User: The target is enamine deaminase RidA from Alphaproteobacteria: MKRTEETILKIHNPHTIAPPVAFYSQGIEVPAGARTLHIAGVLGVMPEGTMPIGFEAQHLQIWLNVIEILKSADMDVSDLVRLNVFSLDPSDVFMVSEGRQRFLNGHKPVSTYLAIKGLARPEFLVEMDAVAVKVD

The starting nanobody, numbered sequentially along its chain: DVQLVESGGGVVQPGGSLRLSCVASGYTSSIAFAGWYRQAPGKEREKVAHIMYGGDTGYADSAKGRFTISRDESKNTVYLQMNSLRPEDTAAYYCRAFLADTERLYWGQGTLVTVSS

Co-folded model of the target and the binder:
Amino acid sequence: MKRTEETILKIHNPHTIAPPVAFYSQGIEVPAGARTLHIAGVLGVMPEGTMPIGFEAQHLQIWLNVIEILKSADMDVSDLVRLNVFSLDPSDVFMVSEGRQRFLNGHKPVSTYLAIKGLARPEFLVEMDAVAVKVD
Amino acid sequence: DVQLVESGGGVVQPGGSLRLSCVASGYTSSIAFAGWYRQAPGKEREKVAHIMYGGDTGYADSAKGRFTISRDESKNTVYLQMNSLRPEDTAAYYCRAFLADTERLYWGQGTLVTVSS
């Protein structure tokens, strides 16, 4: 029997601390027995092995790659519980936020976003890792 | 519904100044971060300036030294002060802001700036 359409992970956004300043949940509680998928740092590499030019194209491909990893585990974006996003410029937050709006369909994982000094190669402009959880 | 409302556009002579304002209609929510963009006829929309949650600002090369983005947190308003305006600054100017209470990024409707002699 499918566990439920009504099984919803418990979200914790306490009113005793400042509210979120971006699109994320502050805490997500995972129940016992849930299966966990850890998603490694994903770059915007296309299936044929090439890196597209520019932040927007790399960021789009990252989402497509994450979605394929989720599909391989019989999951989708609603199963994401954590995102970590790394980029080179804090003003990339506009495009990062736009991607979350486009791909998450209102789902709000916990999140860390950092603008860092560099990624493994100079042509890499953005990288994302994630955790997904599903109660089957 | 939430709208970002720009004001302060208009017609000005070269060398003049304008101050654009952006405020969220129907909400008192904080603007967490924001930017000003512009689109001239036949051109792509470009970012002119941004202001981050902590107050850090950044500018396009075309705006540096002439434009200043600022925020009045008590009024939940973002401003773009435009000085030393040139004909090439003629464009529709759009506010883009992330609103804390809806947790979404929005575009404003735009305000026209025309710099002509």

All structures and binding changes here are computational predictions, not measurements.

What does the first trial, A34->S + G35->T + Y53->I, do?

Reply: It is predicted to impair binding severely, leaving no reliable pose. Originally, CDR1's A34 and G35 graze target F94, while CDR2's Y53 rests on target V21. Larger residues may crowd F94, but the mutations' effects cannot be separated.

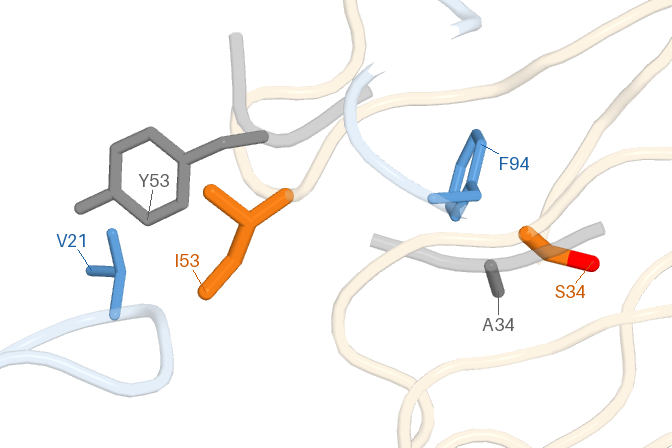
Y53->I and A34->S near target V21 and F94, with old side chains gray, new ones orange and target residues blue. Here and below, any dashes link polar atoms that lie close in one sampled model; a bond that most other predictions lack is treated as absent in the text.

User: What about F33->Y + L99->F + L105->F?

Reply: This is predicted to bind worse. The pose shifts: binder position 33 trades target V93 for S91, and CDR3's F105 reaches target M95 but loses the backbone hydrogen bond to Q101. Extra bulk may displace the nanobody. Its position 99 makes no steady contact either way.

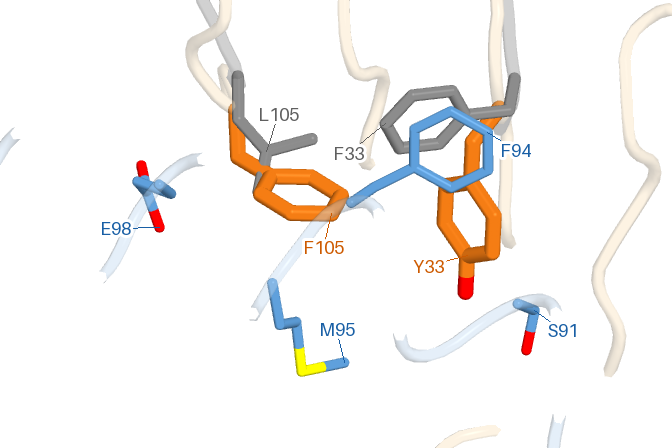
L105->F and F33->Y near target S91, F94, M95 and E98, with the old binder overlaid on the new pose.

User: And M52->L alone, in CDR2?

Reply: It is computed to be favorable and becomes the running best. Leucine keeps methionine's contacts with target P90 and S91 but gives up V93. Its shorter, branched shape may suit this helix, though the contacts alone don't explain the gain.

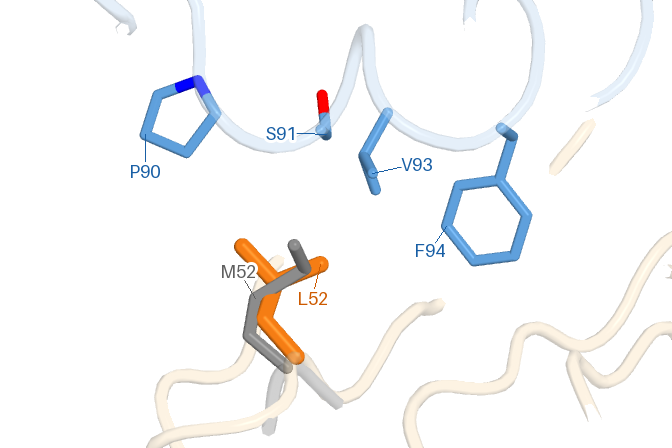
M52->L beside target P90, S91, V93 and F94.

User: How does F98->D + R104->M in CDR3 fare?

Reply: It is predicted to bind far worse. Binder F98 lies against target V21, A22, F23 and S97, whereas aspartate only brushes S97. Position 104 still meets target Q101, so the likelier cause is replacing an aromatic ring with a charge beside a hydrophobic loop.

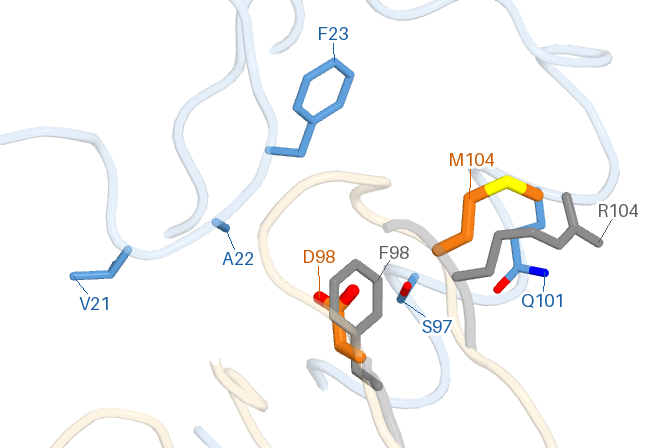
F98->D and R104->M with target V21, A22, F23, S97 and Q101.

User: What happens with A34->V + L105->M?

Reply: The pair is computed to be strongly unfavorable. In a shifted pose, binder V34 no longer touches target F94, and binder M105 gains target M95 but loses the backbone hydrogen bond to Q101. Both mutations are hydrophobic, suggesting a problem of shape.

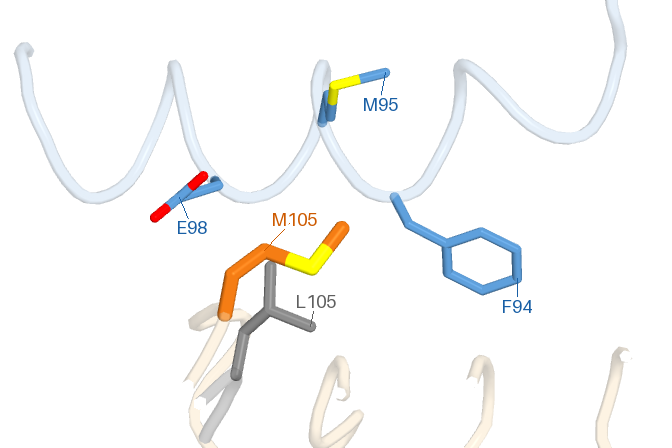
L105->M near target F94, M95 and E98, with the old binder overlaid on the new pose.

User: And G35->S + A100->P?

Reply: These are predicted to impair binding greatly. Serine settles against target F94 and the CDR3 proline against target V21, yet binder F98 loses target S97. Proline may constrain the loop, or serine may crowd the interface.

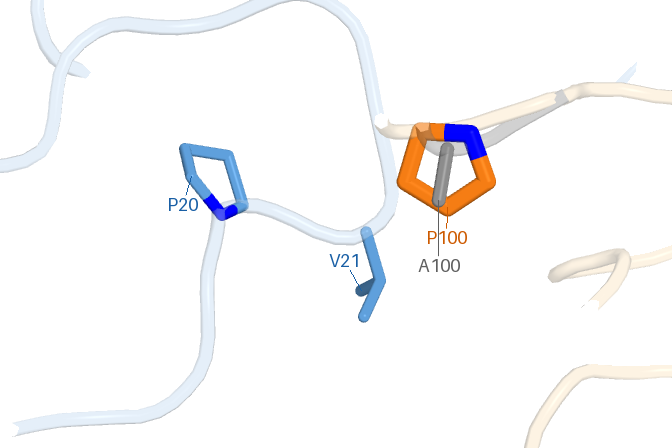
A100->P beside target P20 and V21.

User: What does L52->M + D101->A do?

Reply: It is computed to be unfavorable. The restored methionine touches target V93 instead of P90 and S91, while CDR3 position 101 has no steady partner before or after. This fits the earlier preference for leucine at 52.

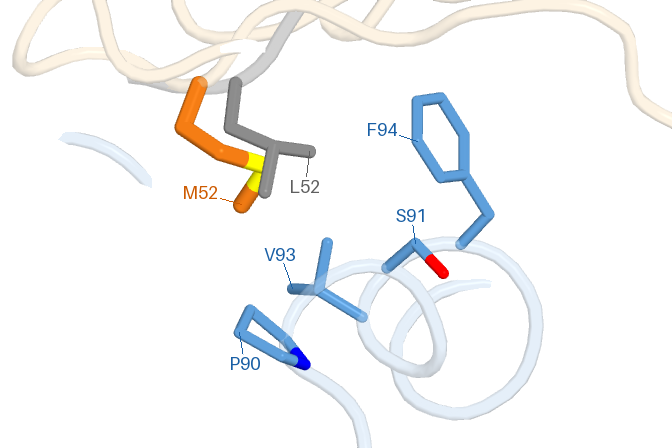
L52->M near target P90, S91 and V93.

User: How about F33->Q + R96->I + L105->E?

Reply: This design is predicted to bind much worse. Binder position 33 loses target V93, and CDR3 position 96 exchanges its salt bridge to target E98 for contact with F94. Binder E105 makes hydrogen bonds but puts a negative charge against target F94 and near acidic E98, which is probably costly.

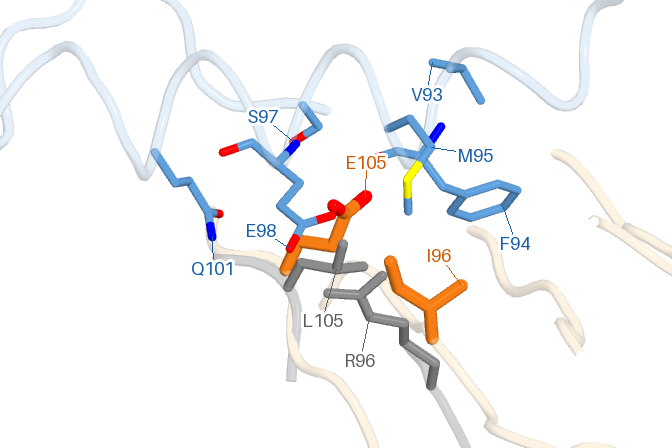
L105->E and R96->I near target F94, E98 and Q101.

User: And L52->Y + R96->G?

Reply: That is computed to be very unfavorable. Tyrosine only skims target P90 and V93, and binder Y53 loses target V21. Glycine drops the salt bridge to target E98 and hardly reaches F94. Poorer packing at both sites may be responsible.

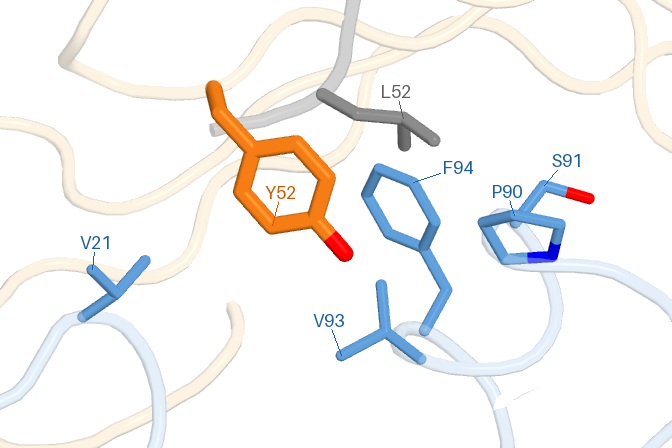
L52->Y with target V21, P90, S91 and V93.

User: What comes of A32->Q + G54->F + R96->V?

Reply: Together they are predicted to improve binding, and all join the running best. Valine trades the bridge to target E98 for nonpolar contact with F94. In the binder framework, Y37 now meets target F94 and M95, and R45 pairs with target E56. CDR1's Q32 only grazes target P20 and V21, and CDR2's F54 has no steady contact, so the source of the gain is unclear.

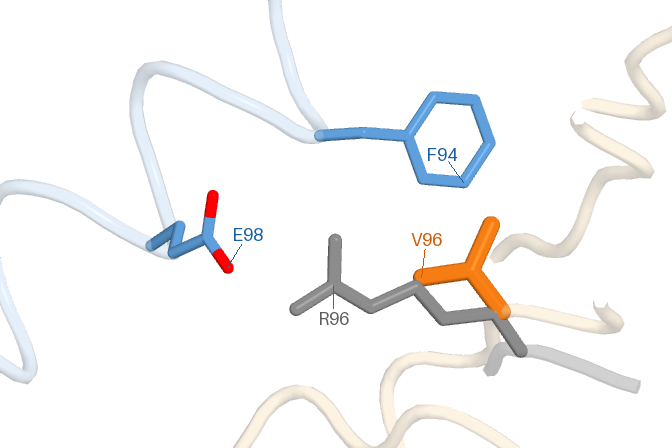
R96->V beside target F94 and E98.

User: What about L52->N + Y53->V + E103->R?

Reply: It is predicted to bind far worse, with no dependable pose. Beforehand, binder L52 covers target P90 and F94, Y53 meets target V21, and CDR3's E103 forms a salt bridge with target K108. Arginine could repel that lysine, while the CDR2 mutations reduce hydrophobic surface.

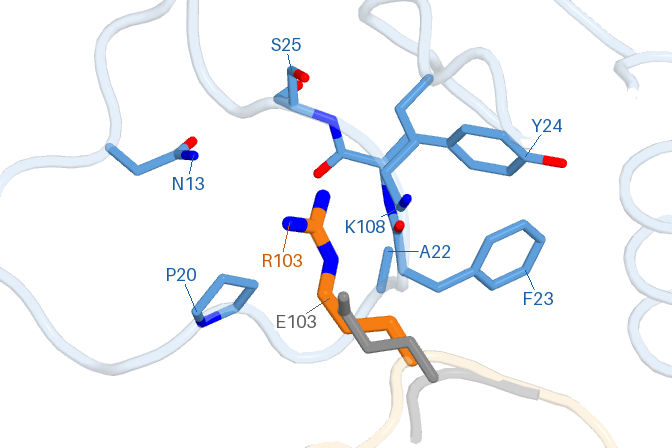
E103->R near target P20, A22, F23 and K108.

User: And F33->M + G35->S + E103->N?

Reply: This combination is computed to be unfavorable. Methionine retains target V93 and F94, but as serine presses on F94, binder Y37 and H50 lose it. Neutral asparagine gives up the bridge to target K108 and lies against P20 and A22. Either loss could matter.

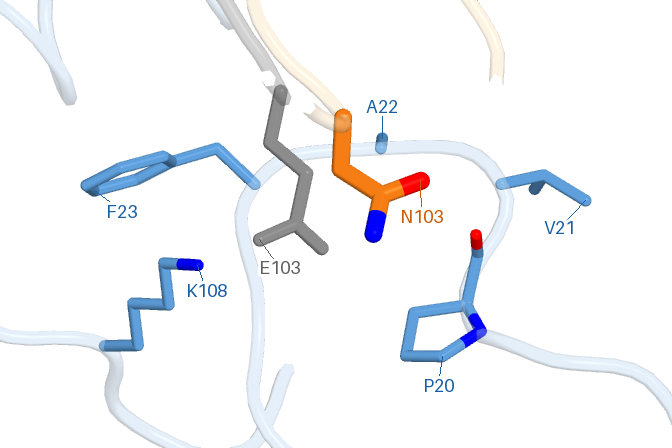
E103->N with target P20, A22 and K108.

User: How does F33->W + G35->N + Y53->R fare?

Reply: It is predicted to impair binding sharply, and no trustworthy pose emerges. Tryptophan and asparagine may overfill the space by target V93 and F94, while arginine brings charge to a position facing hydrophobic target V21.

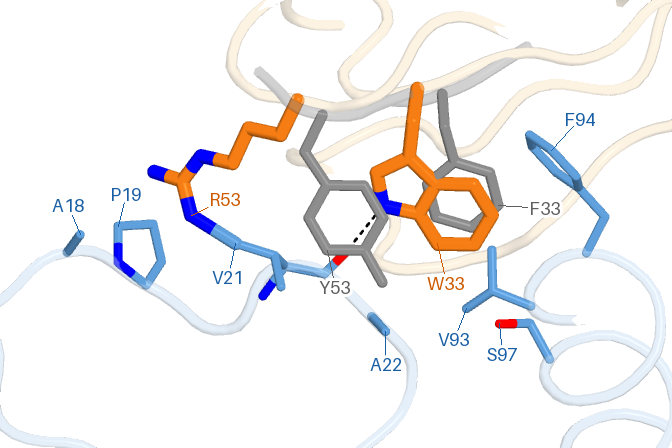
F33->W and Y53->R near target V21, V93 and F94.

User: What does the reversal V96->R do alone?

Reply: It is computed to be about neutral, so valine stays. The salt bridge to target E98 returns, while binder Y37 loses target F94 and M95 and binder R45 loses its bridge to target E56. The arrangements seem comparable, suggesting that the earlier gain owes something to binder Q32 or F54.

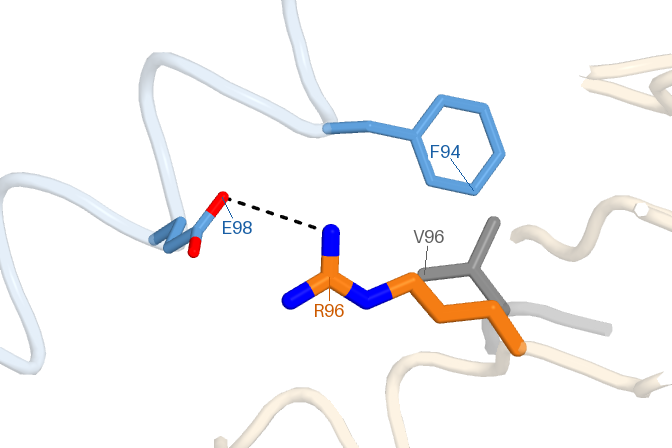
V96->R beside target F94 and E98.

User: And F33->G + L52->M + V96->R?

Reply: This is predicted to bind much worse, without a credible pose. Since V96->R alone changes little, suspicion falls on removing the ring that covers target V93 and F94, along with restoring the less favored methionine.

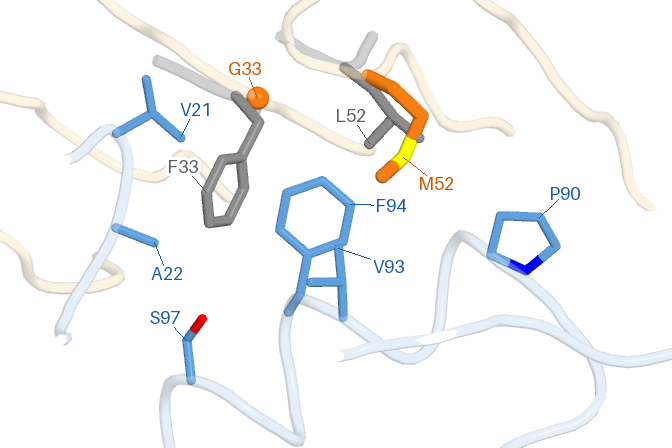
L52->M and F33->G near target P90, V93 and F94.

User: What happens with G58->V + A100->K?

Reply: The design is predicted to bind better and becomes the running best. CDR2's V58 reaches target S91, where glycine had no steady contact. Binder L52 moves from target F94 to S91, and framework W107 meets target E98. Binder K100 has no steady partner, so added packing is a plausible cause, though neither mutation is isolated.

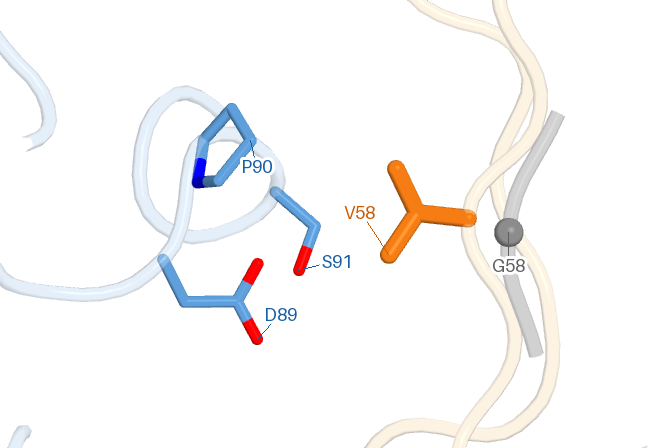
G58->V beside target D89, P90 and S91.

User: And A34->I + V58->H + V96->L?

Reply: These are computed to be highly unfavorable. Histidine only brushes target D89 and S91, while binder I34 and L96 keep similar contacts with target F94. Framework R45 and W107 lose their packing against target M95 and E98, respectively, perhaps because the larger side chains prevent close approach.

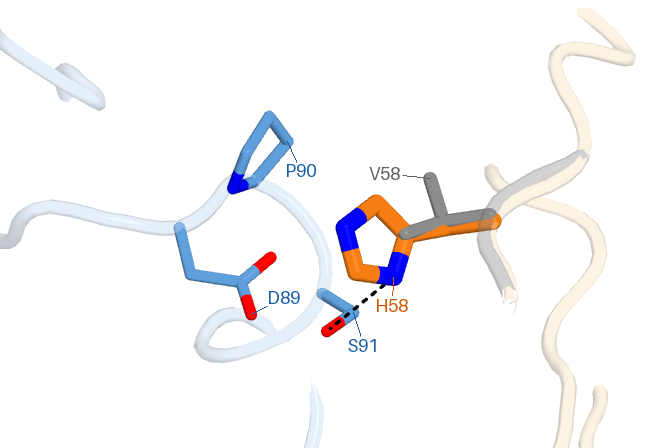
V58->H beside target D89, P90 and S91.

User: Which design is best overall?

Reply: The one carrying A32->Q + M52->L + G54->F + G58->V + R96->V + A100->K is predicted to bind far better than the start, with a confidently modelled interface.

Its sequence is: DVQLVESGGGVVQPGGSLRLSCVASGYTSSIQFAGWYRQAPGKEREKVAHILYFGDTVYADSAKGRFTISRDESKNTVYLQMNSLRPEDTAAYYCVAFLKDTERLYWGQGTLVTVSS

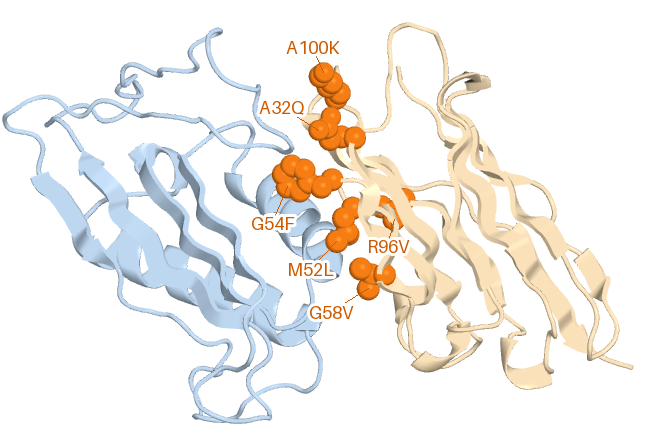
The final complex, with the target pale blue, the binder pale orange and mutated side chains as orange spheres.

User: What does this target want from a binder?

Reply: The predictions favor hydrophobic cover around target V93, F94 and M95, supplied by binder F33, Y37, V96 and L105, although arginine serves about equally at 96. Compact, branched L52 and V58 suit the target's P90 and S91 patch, while aromatic Y53 and F98 suit its loop from V21 to F23. Complementary charges complete the interface: binder E103 with target K108, binder R45 with target E56 and E98, and binder K47 with target D89 and D92.

They disfavor designs that enlarge binder A34 or G35, replace F33, put acids at 98 or 105, or remove the negative charge at 103. Those warnings come from combined mutations, so each is an inference.